The target is the DNA polymerase beta domain protein region from an unclassified Roseiflexus.

Target sequence: MRAVFSLPTDVAPRGLPPVAETLPPAIERLIREINPEKIILFGSYAYGRPTPDSDVDLLVVVRSDEPYRTRYMRVAMALYPRLFPLDLIVKTPEEIDEALQTCSPFLQEIYTRGICLYERK

Starting binder, the first lead: SKKEKKAREEFKKSIRAQMKLIRKQYRQMMREFEKLDDDDGGGGDDDEEERAELKKQFEKLYEQNMAQLRELLQ

The two are predicted to dock like this:
Amino acid sequence: MRAVFSLPTDVAPRGLPPVAETLPPAIERLIREINPEKIILFGSYAYGRPTPDSDVDLLVVVRSDEPYRTRYMRVAMALYPRLFPLDLIVKTPEEIDEALQTCSPFLQEIYTRGICLYERK
Amino acid sequence: SKKEKKAREEFKKSIRAQMKLIRKQYRQMMREFEKLDDDDGGGGDDDEEERAELKKQFEKLYEQNMAQLRELLQ
């Protein structure tokens, strides 16, 4: 994985390093531990004006036969601990395909405006 | 020197802020995990034991990280 993505270099949670410094190593660990299909950054860090209180919004696409609750816990734990607030969405490729076919506005916005941080080849 | 003392104080402030964030994260994540079990009606799936084990691993991970941060304040 190439950890090359542009983030605001001056946005940091209070008393913590900037998200631009702390997000890349968290993503690298997530990739090692989970081996996801795709990771997309959305929300204010991707296309808005983040503040120190803003969540880092991530969509993580994983191939899994486990129930949603188990998949979510594994991904959330792989991102723990982190030095930024997080809003995490975990989906399978099938769930993504279904949501886009049924015109989910939320996922359509993520896929059109979000920043792809990682995609498995 | 004064610069070094100020830098040490800033470092300790950063460590305390990390501890506060990590504790808040642990509490929020445990509440989310408990809510996941409740909201889906717990359809009696085979993963209940696996999720209980994951919660135990998460508690250990939390305690390990907090211990490491406390060492940095010493």

The structures and the effects on binding described here are all expectations from computation, not measurements, and real binding may differ.

The first candidate carried L36D/F58N/L61W. In the lead, L36 sat in the loop after the binder's first helix and rested against the target's Y68, R69 and Y72. F58 and L61, both in the second helix, covered the target's Y80, with F58 also reaching M77. The combination was predicted to weaken binding strongly, so the starting design remained the current lead. None of the three new side chains could be placed reliably against the target. A likely reason is that D36 and N58 put polar groups where greasy ones had been buried, though the effect of W61 cannot be separated from theirs.

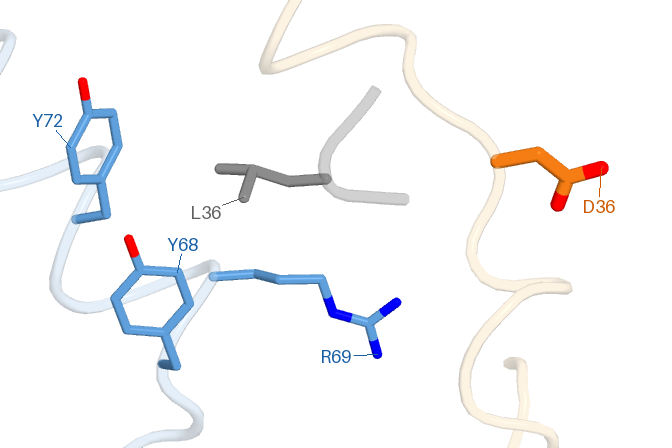
L36D, with the old side chain in gray, the new one in orange and the target's Y68, R69 and Y72 in blue, the variant being laid onto the earlier design's pose. These views use one predicted model apiece and draw its polar contacts as dashes; the description keeps to bonds found in a majority of the models.

The next candidate, L36M/E50A, changed the same loop position and a second-helix glutamate that formed a salt bridge with the target's R74. It was predicted to weaken binding, and the lead stood. M36 kept only the contact with the target's R69, while A50 hardly met R74. The binder's E32 gained a salt bridge with R69 but gave up its hydrogen bond to Y72. The loss probably owes something to alanine having no charge to offer R74, but the two mutations were not tested apart.

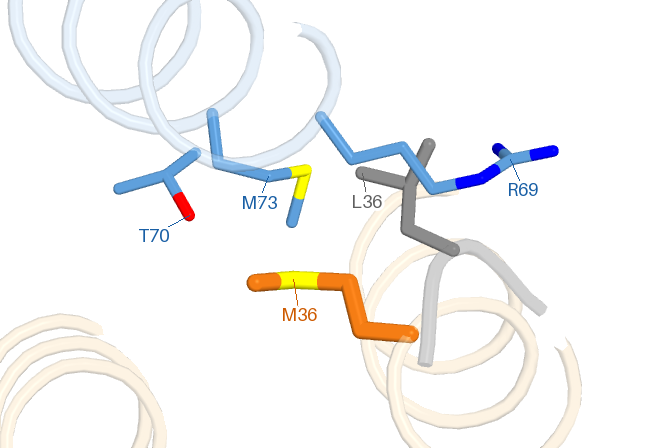
L36M near the target's R69, T70 and M73, with the old binder laid onto the new pose.

E32M/L54F followed. E32, in the first helix, hydrogen-bonded to the target's Y72; L54, in the second, lay against M73, R74 and M77. This pair was predicted to weaken binding strongly, and the lead was unchanged. M32 touched Y72 and M73 but could not replace the hydrogen bond, a plausible part of the cost. F54 still met R74 and M77 but lost M73, and the binder's F33 came away from Y72.

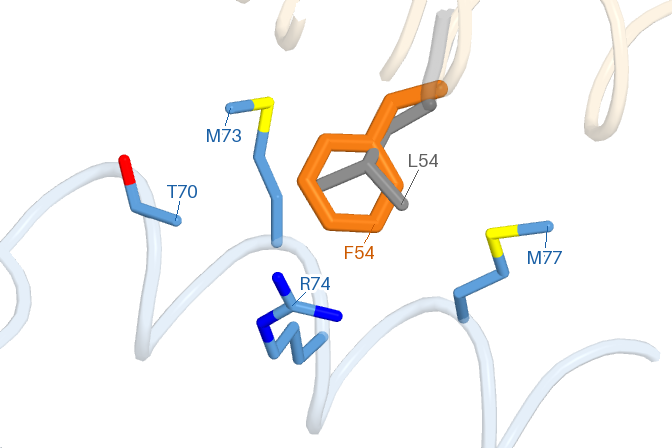
L54F beside the target's T70, M73, R74 and M77.

A17P/M29L altered two first-helix positions. A17 grazed the target's R14, G15 and L16, while M29 lay against A76 and Y80. The candidate was predicted to weaken binding, leaving the lead in place. P17 made a firmer contact with L16, and L29 exchanged Y80 for M73. Because proline fits poorly inside a helix, strain in the binder may have outweighed that local gain, although M29L could also have contributed.

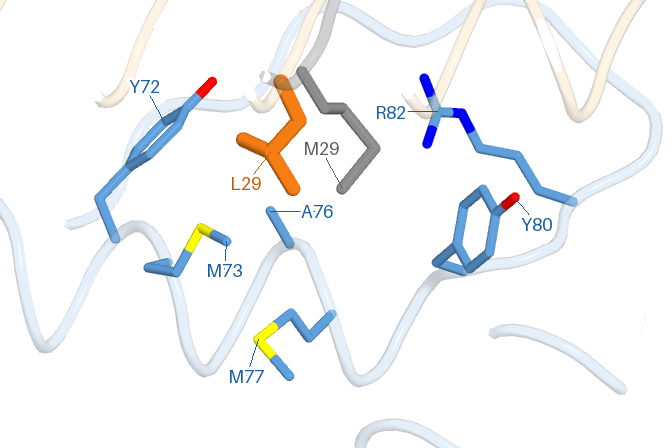
M29L among the target's Y72, M73, A76, M77, Y80 and R82.

Q25E/Q57R came next. Q25, in the first helix, touched the target's Y80 and R82, and its side chain hydrogen-bonded to the backbone of R82. Q57, in the second helix, only brushed M77. The mutations were predicted to weaken binding strongly, and the lead did not change. Neither new residue had a dependable position at the interface. An acid near R82 might have looked favorable by charge alone, so the available contacts do not explain the result.

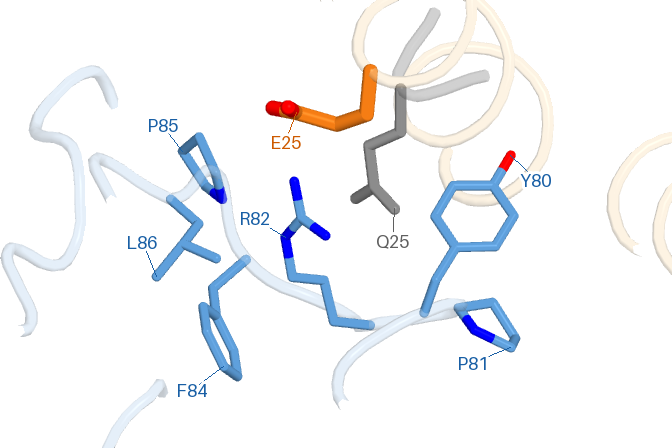
Q25E near the target's Y80, P81, R82, F84, P85 and L86.

K55L/N65F changed two second-helix residues: K55 lay against the target's M73, and N65 against P81. The prediction was strongly weakened binding, so the lead was kept. L55 found no lasting partner on the target, whereas F65 still met P81. Farther away, the binder's F33 lost Y72 and A76, and L36 lost Y68. Why these mutations should disturb those sites is not clear from the contacts.

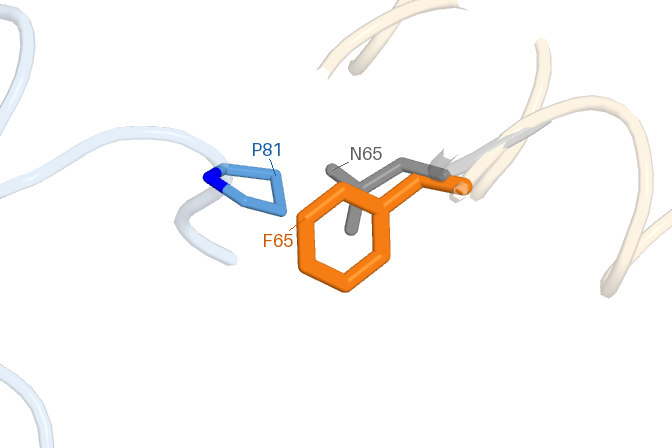
N65F beside the target's P81.

The following candidate combined Q25W/E32Q/E50Q. Q25 contacted the target's Y80 and R82, E32 hydrogen-bonded to Y72, and E50 paired with R74. Together the mutations were predicted to weaken binding strongly, and the lead survived. W25 spread over P13, L16, R82, L83, F84 and P85, a much broader contact than before. But Q32 scarcely met Y72, and Q50 turned to a hydrogen bond with E66. Losing the charge that had paired with R74 may have hurt; the larger aromatic surface evidently did not make up the difference.

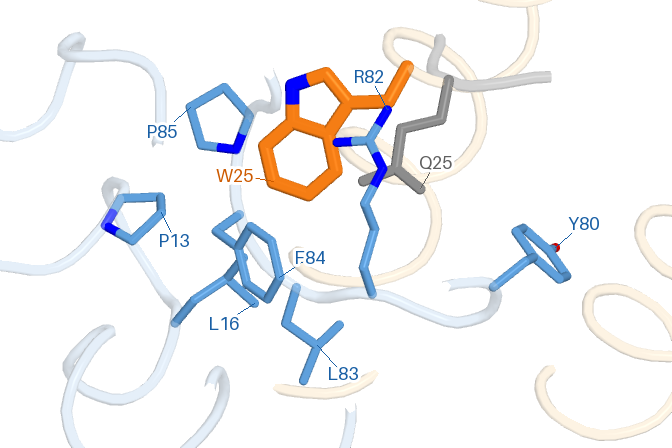
Q25W across the target's P13, L16, Y80, R82, L83, F84 and P85.

E32R/L61V again involved the first-helix residue bonded to the target's Y72, along with L61, which covered Y80 from the second helix. The candidate was predicted to weaken binding, and the lead was retained. R32 kept the hydrogen bond to Y72 and lay against its ring, while V61 still touched Y80. The setback appeared elsewhere, where the binder's F33 lost Y72 and A76, and L36 lost Y72. The contacts at the mutated sites therefore do not account for the outcome.

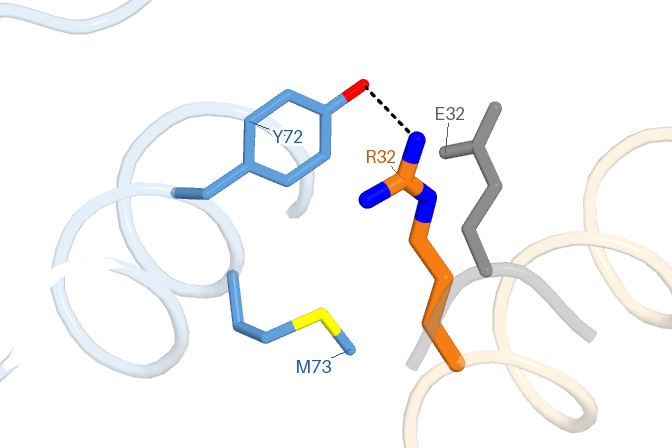
E32R near the target's Y72 and M73.

Q25E/L54W/Y62S touched three sites. Q25 bonded to the backbone of the target's R82, L54 covered M73, R74 and M77, and Y62, also in the second helix, lay against Y80. Binding was predicted to weaken strongly, and the lead held. No reliable arrangement emerged for any of the new side chains. Serine is far smaller than tyrosine and may have left Y80 less covered, but the separate contributions are unknown.

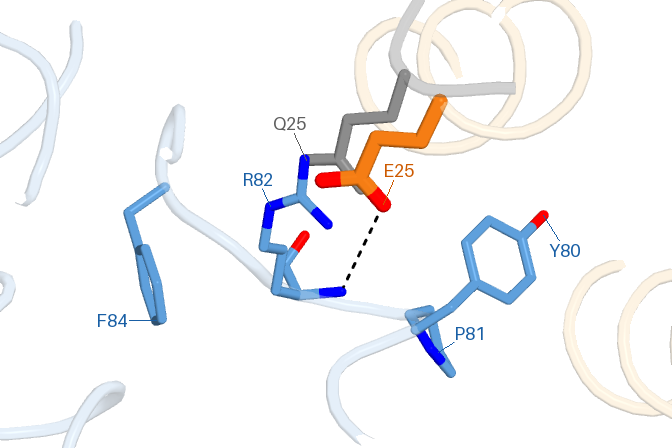
Q25E near the target's Y80, P81, R82 and F84.

M29A/E50N/L61Y was the next set. M29 had rested on the target's A76 and Y80, E50 had paired with R74, and L61 had covered Y80. The candidate was predicted to weaken binding strongly, and the lead stayed as it was. Y61 hydrogen-bonded to the target's R29 and also met M77, Y80 and P81. A29, however, had no stable contact, and N50 only skimmed E66 and R74. The likely cost was the loss of methionine's bulk and glutamate's charge, which the new tyrosine did not offset.

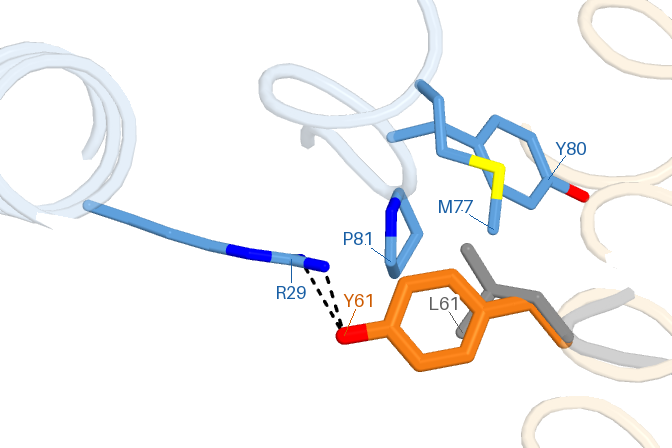
L61Y beside the target's R29, M77, Y80 and P81.

D47E/F58L changed two second-helix positions. D47 touched the target's P67 and hydrogen-bonded to T70, despite lying near the acidic E66; F58 covered M77 and Y80. The pair was predicted to weaken binding, and the lead remained. L58 kept both of its neighbors, but E47 merely skimmed P67 and lost the bond to T70. The absence of a polar partner for E47 is a possible reason. The binder's E32 and F33 also lost contacts, including those with Y72.

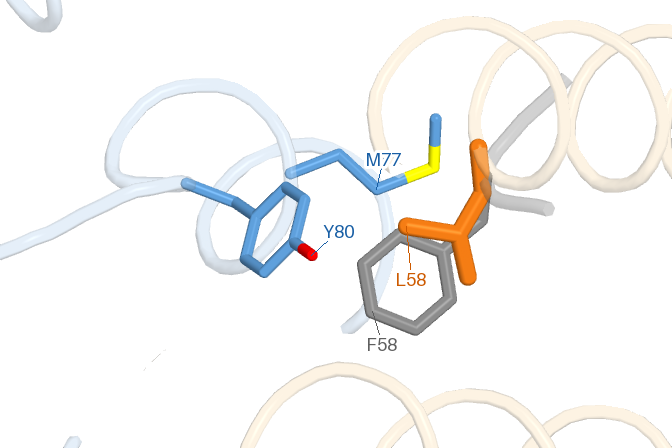
F58L beside the target's M77 and Y80.

L36N/D45K/L61V came after it. L36 met the target's Y68, R69 and Y72 from the loop; D45, at the start of the second helix, formed a salt bridge with R69; and L61 covered Y80. This candidate was predicted to weaken binding, so the lead carried on. N36 hydrogen-bonded to R69 but no longer reached the two tyrosines, K45 had no lasting contact, and V61 kept Y80. Replacing an acid with a base near R69 probably hurt, though the other two changes may have mattered as well.

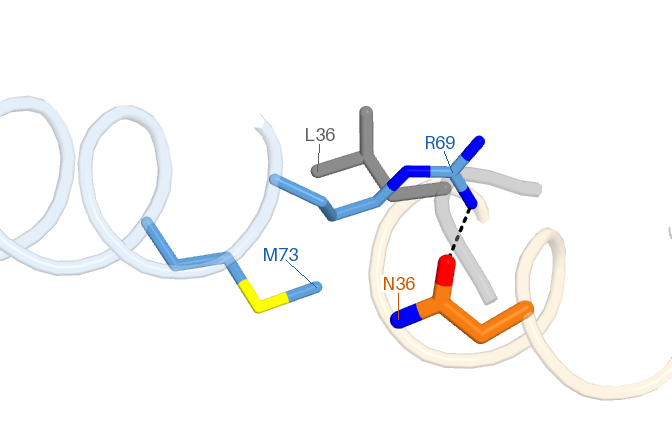
L36N near the target's R69 and M73, with the old binder laid onto the new pose.

D47E/L54F/F58L joined three second-helix mutations. D47 bonded to the target's T70, L54 lay on M73, R74 and M77, and F58 on M77 and Y80. The combination was predicted to strengthen binding and became the current lead. E47 formed a salt bridge with R69, F54 added T70 to the leucine's contacts, and L58 kept M77 and Y80. D47E/F58L without L54F had been predicted to weaken binding, so L54F made the difference in this setting, probably by covering more of the target with a larger aromatic ring. The binder's E50 exchanged its salt bridge with R74 for a hydrogen bond to T70.

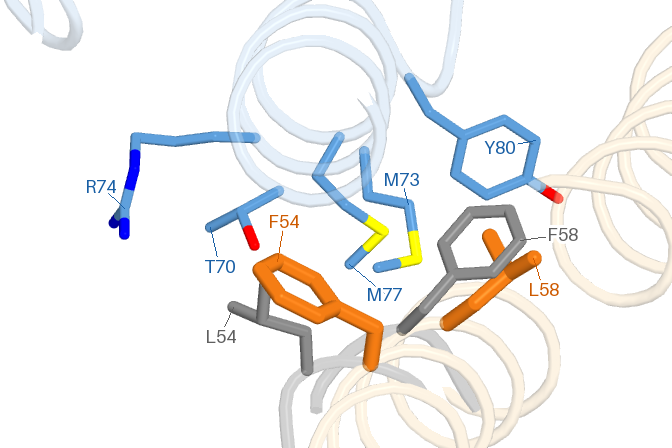
L54F and F58L among the target's T70, M73, R74, M77 and Y80.

Starting from that lead, L21M/N65T was tried. L21, in the first helix, covered the target's L16, L83 and F84; N65, near the end of the second, touched P81. The pair was predicted to strengthen binding and was carried forward as the new lead. M21 kept those contacts and added P13 and P85, while T65 still met P81. Methionine's longer, flexible side chain may explain the wider reach, but the benefit cannot be assigned to either mutation alone. Nearby, the binder's Y26 gained contact with Y80, and Q25 bonded to R82 itself rather than to the backbone.

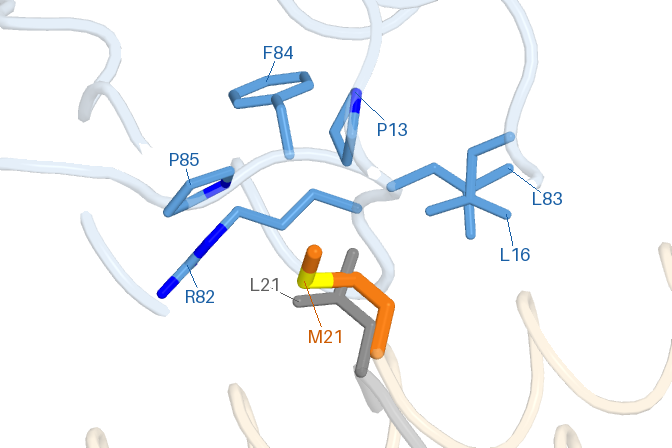
L21M among the target's P13, L16, R82, L83, F84 and P85.

On this lead, M29L/E32M/L36M was tested. M29 rested on the target's A76, M77 and Y80; E32 hydrogen-bonded to Y72 and lay against it; L36 met Y68, R69, Y72 and M73. The candidate was predicted to weaken binding, and the lead was not replaced. L29 kept only Y80, M32 touched Y72 and M73, and M36 kept R69 and M73. The smaller set of contacts at positions 29 and 36, with the lost hydrogen bond at 32, offers a reasonable explanation.

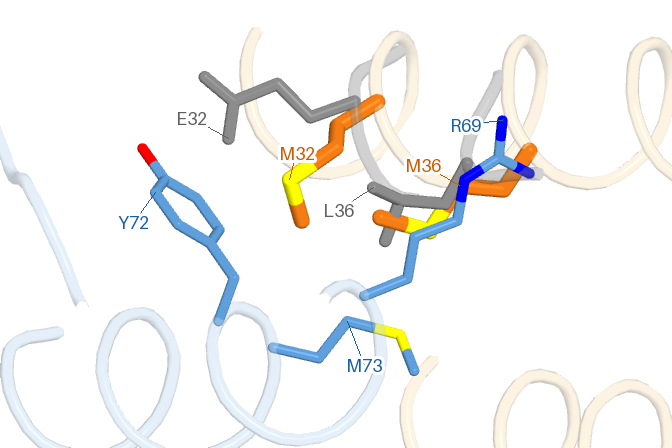
L36M and E32M near the target's R69, Y72 and M73, with the old binder laid onto the new pose.

A17P/E32M also changed the first helix. A17 lay against the target's G15 and L16, and E32 both touched and hydrogen-bonded to Y72. It was predicted to weaken binding strongly, and the lead was preserved. P17 kept both neighbors, and M32 kept Y72 without the hydrogen bond. Proline's poor fit within a helix and the missing polar link are both plausible causes.

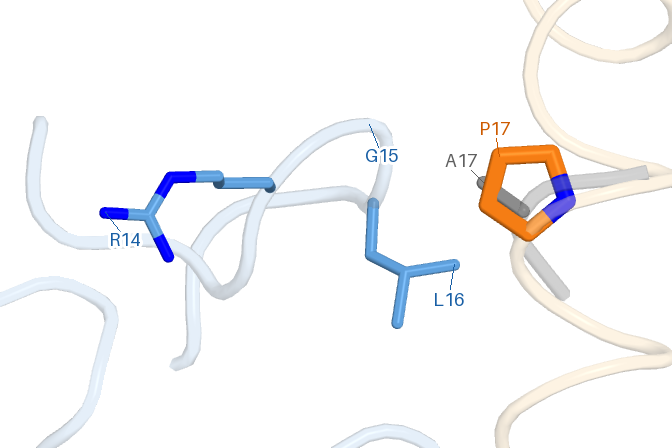
A17P near the target's R14, G15 and L16.

F33L/L36F/Q57F was then introduced. F33, in the first helix, covered the target's Y72, M73, A76 and M77; L36 met Y68, R69, Y72 and M73; Q57 grazed M77. The set was predicted to weaken binding strongly, and the lead stayed. L33 held only M73 and F36 only R69, though F57 gained a proper contact with M77. Trading phenylalanine for the smaller leucine at 33 probably uncovered part of the target's surface, while the added ring at 36 brought no wider coverage.

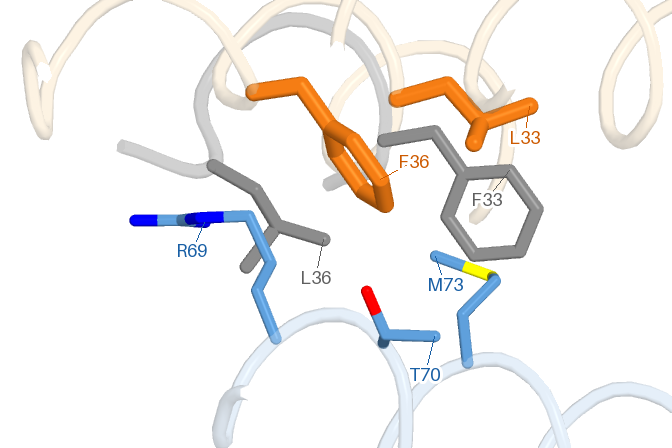
L36F and F33L near the target's R69, T70 and M73, with the old binder laid onto the new pose.

The best design overall was therefore the one carrying L21M, D47E, L54F, F58L and N65T, predicted to bind far more strongly than the starting binder.

Final binder: SKKEKKAREEFKKSIRAQMKMIRKQYRQMMREFEKLDDDDGGGGDDEEEERAEFKKQLEKLYEQTMAQLRELLQ

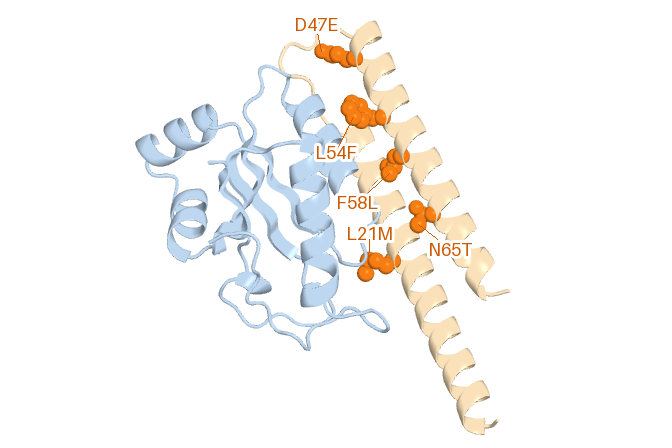
The whole final complex, with the target in pale blue, the binder in pale orange and the side chains that differ from the start shown as orange spheres.

What the predictions favor is a largely greasy two-helix surface with polar groups at a few defined places. On the first helix, M21 covers the target's P13, L16, L83, F84 and P85, while M29 and F33 cover the stretch from Y72 to Y80. Position 36 favors leucine: aspartate, asparagine, methionine and phenylalanine all appeared only in weakened combinations. On the second helix, F54 has the clearest support, though only alongside E47 and L58; with E32M, the same phenylalanine was part of a strongly weakened candidate. L61 suits Y80, and its tryptophan, valine and tyrosine replacements all came in losing sets.

Polar needs are local. E32 suits Y72, Q25 suits R82, and the acids E47 and E50 suit the basic and polar patch around R69 and T70. The predictions advise against proline at 17, glutamate or tryptophan at 25, and uncharged replacements at 50, with the caution that each was tested only in company. T65 was accepted along with M21, so its own value remains open. The broader lesson is that added contacts are not enough: W25 and Y61 both gained neighbors in candidates predicted to bind much less strongly, so a new side chain has to be judged together with what the rest of the interface gives up.